The starting design was an antibody Fv of 227 residues, modelled against a largely helical face of a DUF503 domain-containing protein from Gammaproteobacteria. All structures and outcomes described here were computed from predicted interfaces, not measured.

Target sequence: MNVALLKIEFYLSGCRSLKEKRRRLQGIRDKYGRAANVAVCESDHQDTHQRAQWCFVATASSADVVDRTLSDIERSLQLGVDAEMVGAHRQWL

Starting design: VH: QVQLQESGPGLVKPSQTLSLTCSFSGFSLSKAFAVVGWIRQPSGKGLEWLAHIWWDDDKYYNPSLKSRLTISKDTSKNQVSLKITSVTAADTAVYFCARNNIDLGALDSWGQGTLVTVSS VL: DIQMTQSTSSLSASVGDRVTITCRASQSVDDDLNWYQQKPGKAVKLLIYWADSLYSGVPSRFSGSGSGTDYTLTISSLQQEDFATYFCQQKQNNRWTFGQGTKLEIK

Predicted starting complex, target first:
């Protein structure tokens, strides 16, 4: 069993309310909140309009599958979310 | 300009499989967070979500119909397909496909719908 | 699963009236609530997304409000082209659930 964490830091240029932040980041929970081998949560900056931290935990029988899963998430968020990715940290558990 | 168009058989006999195709333009299912779904509407009734499929082939189905539904995509052809097995008169409806716009969180583009009648 | 209830299935009104259509969720949808318009023979159109944001090209007489479980679509001065059926929708947990619709008819 292989388990890894991906922690992503976002900057939300021009975001003036927590409601707007939820809308701009809604795709994260919509896509990954019920994914089979991935757990997701907002892990910091819950009360800050222009910042967010999201954590993703992936599991699989192969380390390569875990690594590809997290790399795909990182790339998809970089391309598809209305926020600037300003940090990414990966840690095997 | 996003456009979607449904195609289907028009008439299907009870117990057969209903096959539907959504052809679209103006967006690609290869783009991150792209998602297309199927919704139906029996005559005089409301809208019922059937299934949707994400760009990475992740699929979700209405639990009440899940055993009868199969959604699939062909990204290179800009198509999404739905099959419904073992149809009955209760499956007679107008069938729509629609694209969820990730920036809005809403179905901002719908097809015109295609009527499917299940009758002997 | 979250159920969406539009308690009024049919509403009669005259051109120029202020019209209010309500939608109730069985649990909070956290502003993730959309409104659509459907006319016979026409594609379904998005009106309001995220509870109160007006979709591009939709007339300003349409507005949305509400929070938590209770949401409202308002037409401030009804026009002839507004006679249609209106649906609310939520999409949490990869389930797209619609209200049963409210048909707005000429009085």
């Amino acid at each position: 069993m292989n388990v890894a964490l991906l922690k992503i830091e976002f900057y939300l240029s021009g975001c003036r309310s927590l409601k707007e932040k939820r809308r701009r980041l809604q795709g994260i929970r919509d896509k990954y909140g019920r994914a089979a081998n991935v757990a997701v949560c907002e892990s910091d900056h819950q009360d800050t309009h222009q910042r967010a931290q999201w954590c993703f935990v992936a599991t699989a029988s192969s380390a390569d599958v875990v690594d590809r899963t997290l790399s795909d998430i990182e790339r998809s968020l970089q391309l598809g979310v209305d926020a600037e990715m300003v940090g990414a940290h990966r840690q095997w558990l | 300009q996003v456009q979607l168009q449904e195609s289907g058989p028009g008439l299907v006999k009870p117990s057969q499989t209903l096959s539907l195709t959504c052809s679209f333009s103006g967006f690609s299912l290869s783009k991150a967070f792209a998602v297309v779904g199927w919704i139906r509407q029996p005559s005089g009734k409301g809208l019922e979500w059937l299934a949707h499929i994400w760009w990475d082939d992740d699929k979700y189905y209405n639990p009440s119909l899940k055993s009868r539904l199969t959604i699939s995509k062909d990204t290179s052809k800009n198509q999404v397909s739905l099959k419904i097995t073992s149809v009955t008169a209760a499956d007679t409806a107008v069938y729509f496909c629609a694209r969820n716009n990730i920036d809005l969180g809403a179905l901002d583009s719908w097809g015109q719908g295609t009527l499917v009648t299940v009758s002997s | 699963d979250i159920q969406m209830t539009q308690s009024t299935s049919s509403l009669s009104a005259s051109v120029g009236d202020r019209v209010t259509i309500t939608c109730r969720a069985s649990q909070s949808v956290d502003d993730d609530l959309n409104w659509y318009q459907q006319k016979p023979g026409k594609a379904v159109k998005l009106l309001i997304y995220w509870a109160d944001s007006l979709y591009s090209g939709v007339p300003s007489r349409f507005s949305g409000s509400g929070s938590g479980t209770d949401y409202t679509l308002t037409i401030s001065s009804l026009q002839q082209e507004d006679f249609a059926t209106y649906f609310c929708q939520q999409k949490q947990n990869n389930r797209w659930t619609f209200g049963q619709g409210t048909k707005l008819e000429i009085k």

Residues are numbered sequentially along each chain, not by an antibody scheme, and binder residues are marked VH or VL. In the starting complex, VH F33 of CDR-H1 lay in a patch formed by target G27, K31, Y32, S76, L77, G80 and V81. CDR-H2 surrounded target K31, with VH W54 and W55 against it and VH D56 and D58 forming salt bridges to it. VL W50 of CDR-L2 spread over target K19, R22, R23 and Q26, flanked by salt bridges from VL D31 to target R22 and from VL D52 to target K19.

The first design, VL K91T in CDR-L3, was predicted to bind much more weakly than the start. The lysine had made a hydrogen bond to target Q26 and a salt bridge to target D30, whereas the short, neutral threonine kept no consistent contact. Elsewhere, VH D103 lost its backbone hydrogen bond to target R23, and VL D30 gained one to target R22. Lysine's reach and charge probably mattered in this setting, and it was retained.

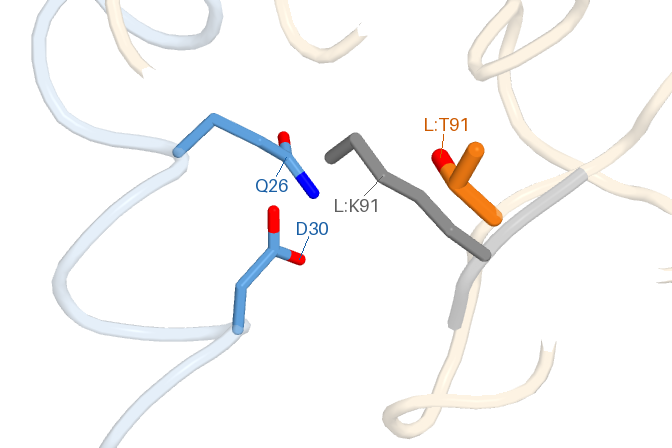
VL K91T beside target Q26 and D30, with the old side chain in gray, the new one in orange and target residues in blue. Here and below, any dashes link polar atoms that lie close in one sampled model; the discussion ignores those that don't recur across predictions.

VH F33Y also weakened predicted binding relative to the start. Tyrosine added a hydrogen bond to the backbone of target S76 but gave up phenylalanine's contacts with target G27, Y32, L77 and V81. The neighbouring VH A32 shifted from target S76 to L79, and the backbone bond from VH D103 to target R23 disappeared. This partly nonpolar patch may have accommodated the extra hydroxyl poorly.

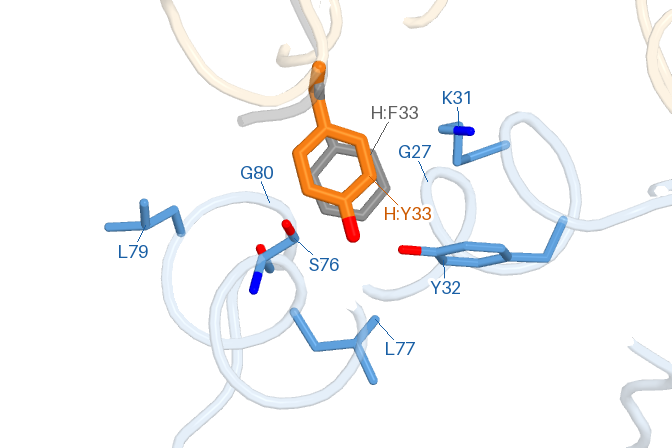
VH F33Y among target G27, K31, Y32, S76, L77 and G80.

With VH F33M/G105Q, the Fv was predicted to bind more tightly. Methionine covered less of the patch than phenylalanine, touching target G27, K31 and G80, while glutamine in CDR-H3 rested against target Q26, which glycine had only grazed. VL N93 gained a hydrogen bond to target R34, and VL D32 no longer sat near the like-charged target D30. VL K91 lost its bonds to target Q26 and D30, so these were dispensable here. A flexible nonpolar side chain and a filled gap could each have helped, but their effects were not separated. Both mutations were carried forward in the best design so far.

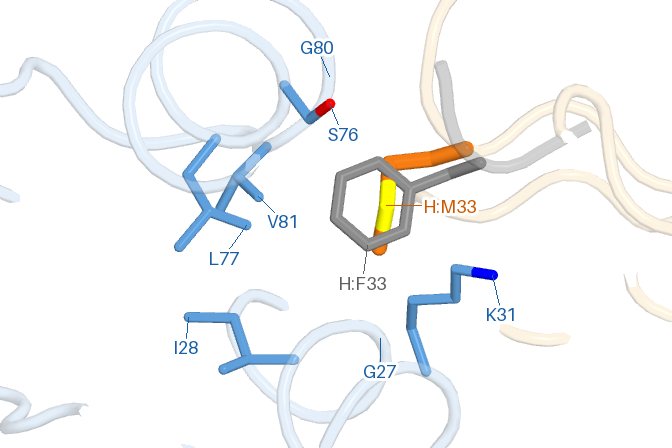
VH F33M with target G27, I28, K31, S76, L77, G80 and V81.

Adding VL D31T/D52F to that design made predicted binding far weaker. The aspartates had paired with target R22 and K19, and neither replacement carried a charge. The variant could not be placed reliably on the target, leaving its contacts unknown. Lost attraction to this basic stretch of helix was a plausible cause, although neither mutation could be blamed individually.

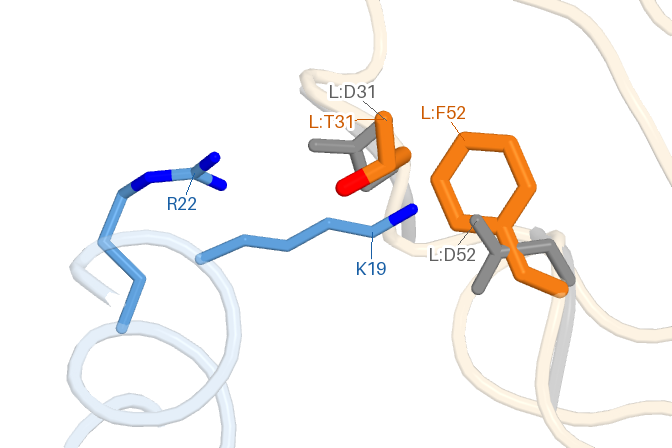
VL D31T/D52F overlaid on the earlier design's pose, near target K19 and R22.

VH D58S/VL D52P was likewise predicted to bind much more weakly than the best design so far. It removed the carboxylates that had met target K31 and K19, and again the model gave no dependable arrangement of the complex. Charge loss may have been responsible, though proline could also have distorted CDR-L2.

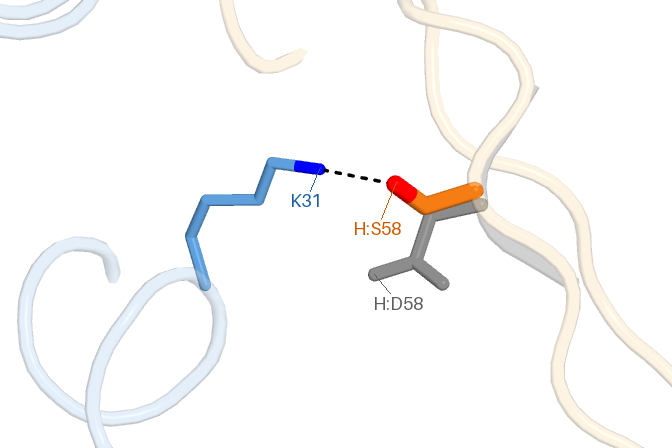
VH D58S next to target K31.

For VH M33Y/Q105L, the prediction was much weaker binding. Tyrosine kept methionine's contacts, reached target V81 and hydrogen-bonded to target S76. Leucine touched target R23 as well as Q26, while VH I102 lost contact with target G27. The broader contacts at the mutated positions did not explain the decline, although tyrosine at VH 33 had also fared poorly as a single mutation.

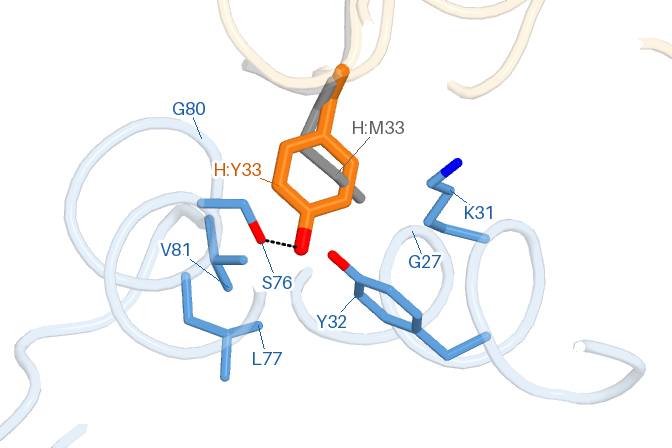
VH M33Y among target G27, K31, Y32, S76, G80 and V81.

The design carrying VH D56E/D103P was predicted to bind far more weakly. Glutamate preserved the salt bridge to target K31, and proline preserved the backbone hydrogen bond to target R23. However, VH A32, M33 and I102 lost contact with target S76, K31 and G27, respectively. A longer acid or a stiffer CDR-H3 may have unsettled the neighbouring loops even though the polar links survived.

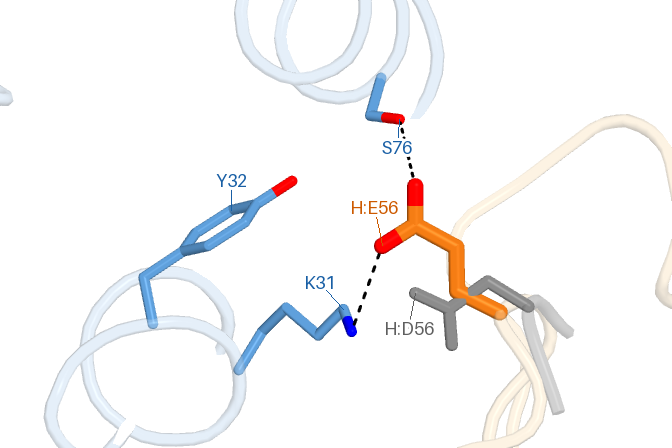
VH D56E with target K31, Y32 and S76.

VH I102N, in CDR-H3, gave tighter predicted binding. Isoleucine had leaned against target G27, whereas asparagine hydrogen-bonded to the backbone of target G80. VH Q105 also gained contact with target R23, and VH M33 lost contact with target K31. Glycine leaves its backbone relatively accessible, which probably suited a small amide better than a branched hydrocarbon. The best design so far now carried VH F33M/I102N/G105Q.

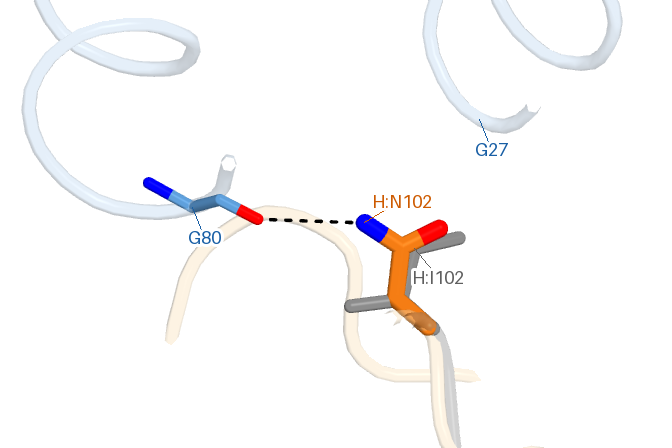
VH I102N near target G27 and G80.

On this background, VH W54Y/N102Y was predicted to bind much more weakly. Tyrosine at VH 54 kept tryptophan's contact with target K31 but not with target D30. Tyrosine at VH 102 exchanged the hydrogen bond to the target G80 backbone for one to the target R24 backbone, and lay against target G27, G80 and V81. VH Q105 no longer touched target R23. Either the reduced coverage by CDR-H2 or the added bulk in CDR-H3 could have contributed.

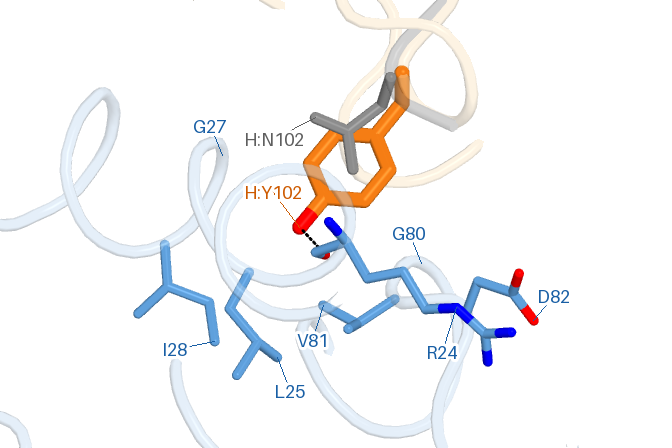
VH N102Y with target R24, G27, I28, G80, V81 and D82.

Much weaker binding was also predicted for VH A32V/D56R. Valine extended alanine's contact with target S76 to L79 and G80. Arginine formed a salt bridge with target D72, but it lay against target K31, which had been the aspartate's salt-bridge partner. VH W55 lost target S76 and VH Q105 lost target R23. A positive charge beside the lysine was a likely liability, although a cost from valine could not be excluded.

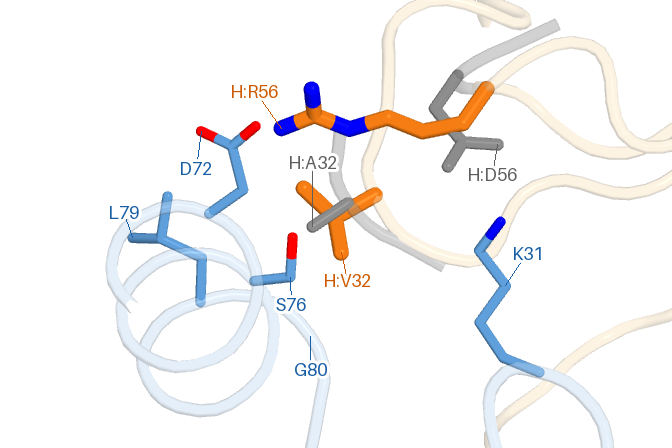
VH A32V/D56R with target K31, D72, S76, L79 and G80.

VL D30E, in CDR-L1, left predicted binding essentially unchanged. Aspartate and glutamate both only brushed target R22, so the extra methylene added no new interaction. The mutation was not kept.

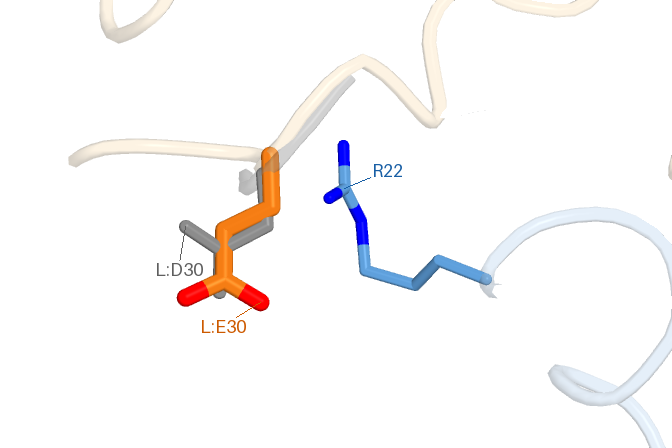
VL D30E beside target R22.

VL D30Y was predicted to bind about as tightly as the best design so far. The ring made fuller contact with target R22 than aspartate had, but the adjacent VL D31 lost its salt bridge to that arginine. Gain and loss may have cancelled, and aspartate stayed in place.

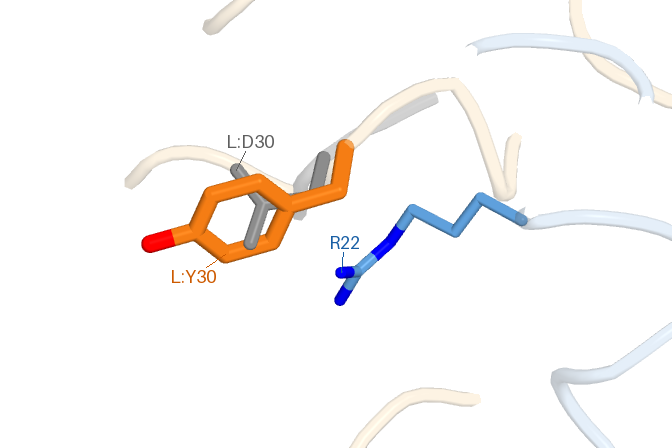
VL D30Y beside target R22.

VH W54H/Q105L markedly weakened predicted binding. Histidine scarcely reached target K31, where tryptophan had covered both target D30 and K31, and VH W55 lost contact with target S76. Leucine touched target R23 and Q26, just as glutamine had. The contacts pointed toward the smaller ring as a cause, but both designs containing VH Q105L fared badly, so losing the amide may also have mattered.

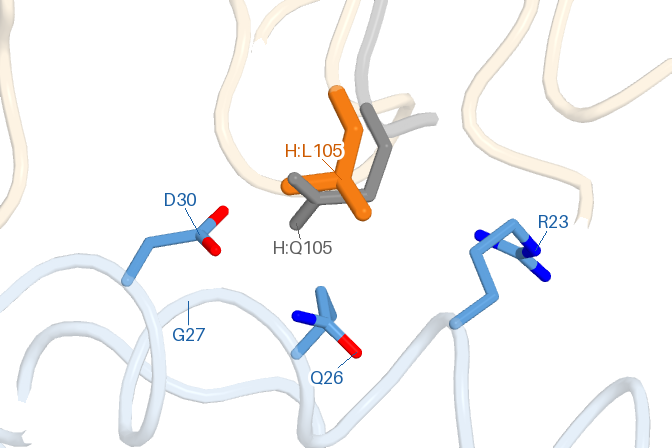
VH Q105L with target R23, Q26, G27 and D30.

The combination VH W54Y/VL N93W made little difference to predicted binding. Tyrosine again gave up contact with target D30. In CDR-L3, where asparagine by now only skimmed target R34, tryptophan lay across target R29, G33 and R34 and made a backbone hydrogen bond to target D30. This new surface may have offset a cost at VH 54, but neither mutation was tested alone, and neither was carried forward.

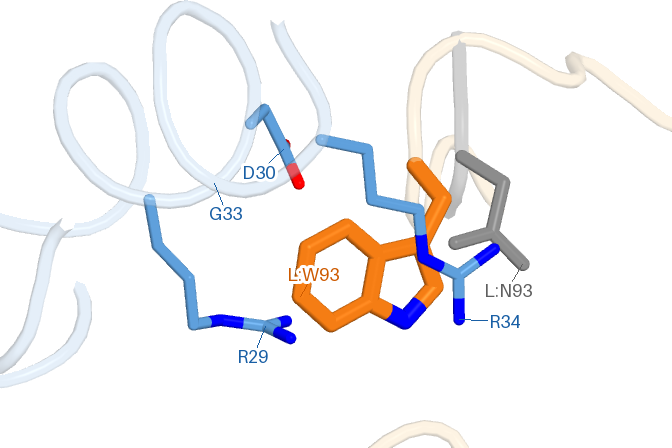
VL N93W among target R29, D30, G33 and R34.

With VL W50L, the Fv was predicted to bind far more weakly. Tryptophan had spanned target K19, R22, R23 and Q26 and hydrogen-bonded to the backbone of target K19, while leucine reached only target R23. New contacts from VL D1 to target R34 and from VL D32 to target Q26 did not make up the difference. A broad indole can lie along lysine and arginine side chains while donating a hydrogen bond, which probably explained why leucine was a poor substitute.

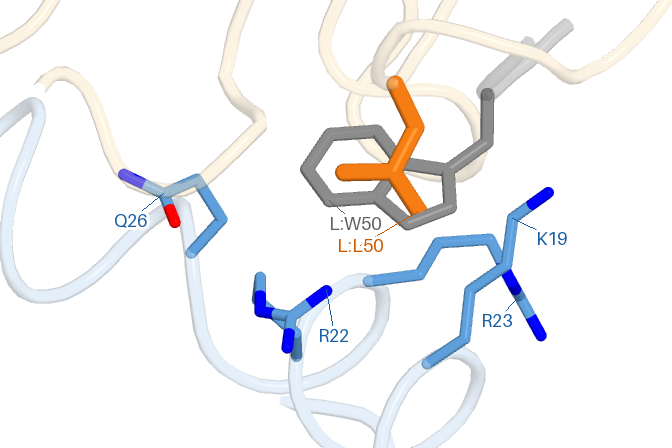
VL W50L with target K19, R22, R23 and Q26.

VH N102Y alone was predicted to bind more weakly than the best design so far. As before, tyrosine touched target G27, G80 and V81 and bonded to the backbone of target R24 in place of G80. Since asparagine outperformed both isoleucine and tyrosine, its compact fit and bond to target G80 appeared more useful than added surface. The decline was smaller than for VH W54Y/N102Y, suggesting that VH W54Y had imposed its own cost in that pair.

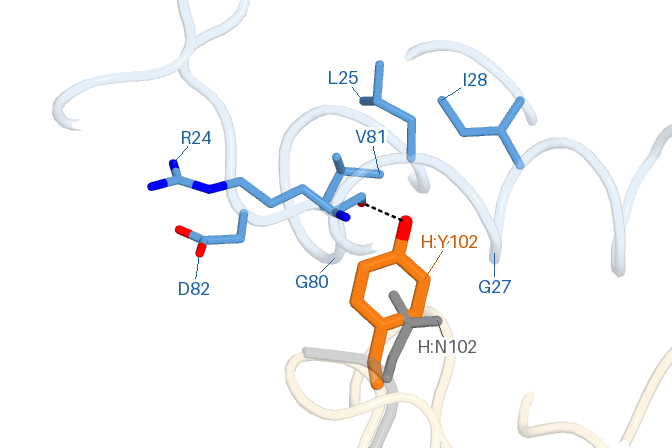
VH N102Y among target R24, G27, I28, G80, V81 and D82.

The best design overall was VH F33M/I102N/G105Q with VL unchanged. Its interface was modelled with confidence, and it was predicted to bind much more tightly than the start.

Final design: VH: QVQLQESGPGLVKPSQTLSLTCSFSGFSLSKAMAVVGWIRQPSGKGLEWLAHIWWDDDKYYNPSLKSRLTISKDTSKNQVSLKITSVTAADTAVYFCARNNNDLQALDSWGQGTLVTVSS VL: DIQMTQSTSSLSASVGDRVTITCRASQSVDDDLNWYQQKPGKAVKLLIYWADSLYSGVPSRFSGSGSGTDYTLTISSLQQEDFATYFCQQKQNNRWTFGQGTKLEIK

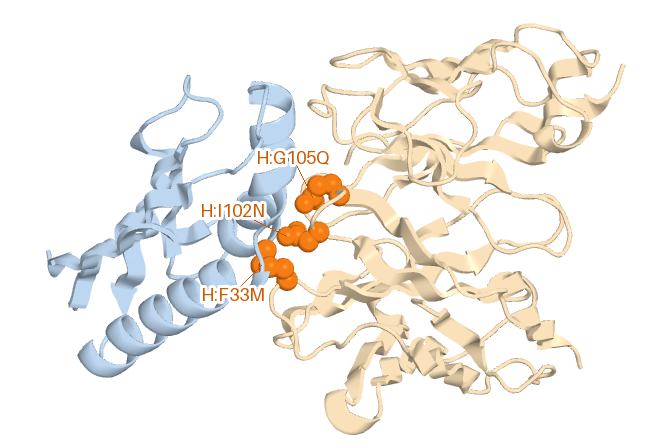
The whole final complex, with the target in pale blue, the binder in pale orange and the side chains that differ from the start as orange spheres.

Overall, the predictions favored a binder that met this target's basic helical face with large aromatic rings flanked by acids. VL W50, with VL D31 and D52, covered target K19, R22 and R23, while VH W54 and W55, with VH D56 and D58, enclosed target K31. Of these positions, only VL W50 was isolated by a single mutation. The predictions also favored a small amide at VH 102 for the backbone of target G80, and the pairing of a flexible methionine at VH 33 with a glutamine at VH 105 against target R23 and Q26. Lysine was preferred to threonine at VL 91 in the starting design, although its bonds were absent from the final interface, and VL 30 tolerated both replacements tried. The changes to avoid, by these predictions, were tyrosine at VH 33 or 102, a smaller side chain at VL 50 and probably at VH 54, and combinations that removed or reversed the salt-bridging charges, placed leucine at VH 105, or joined glutamate at VH 56 with proline at VH 103.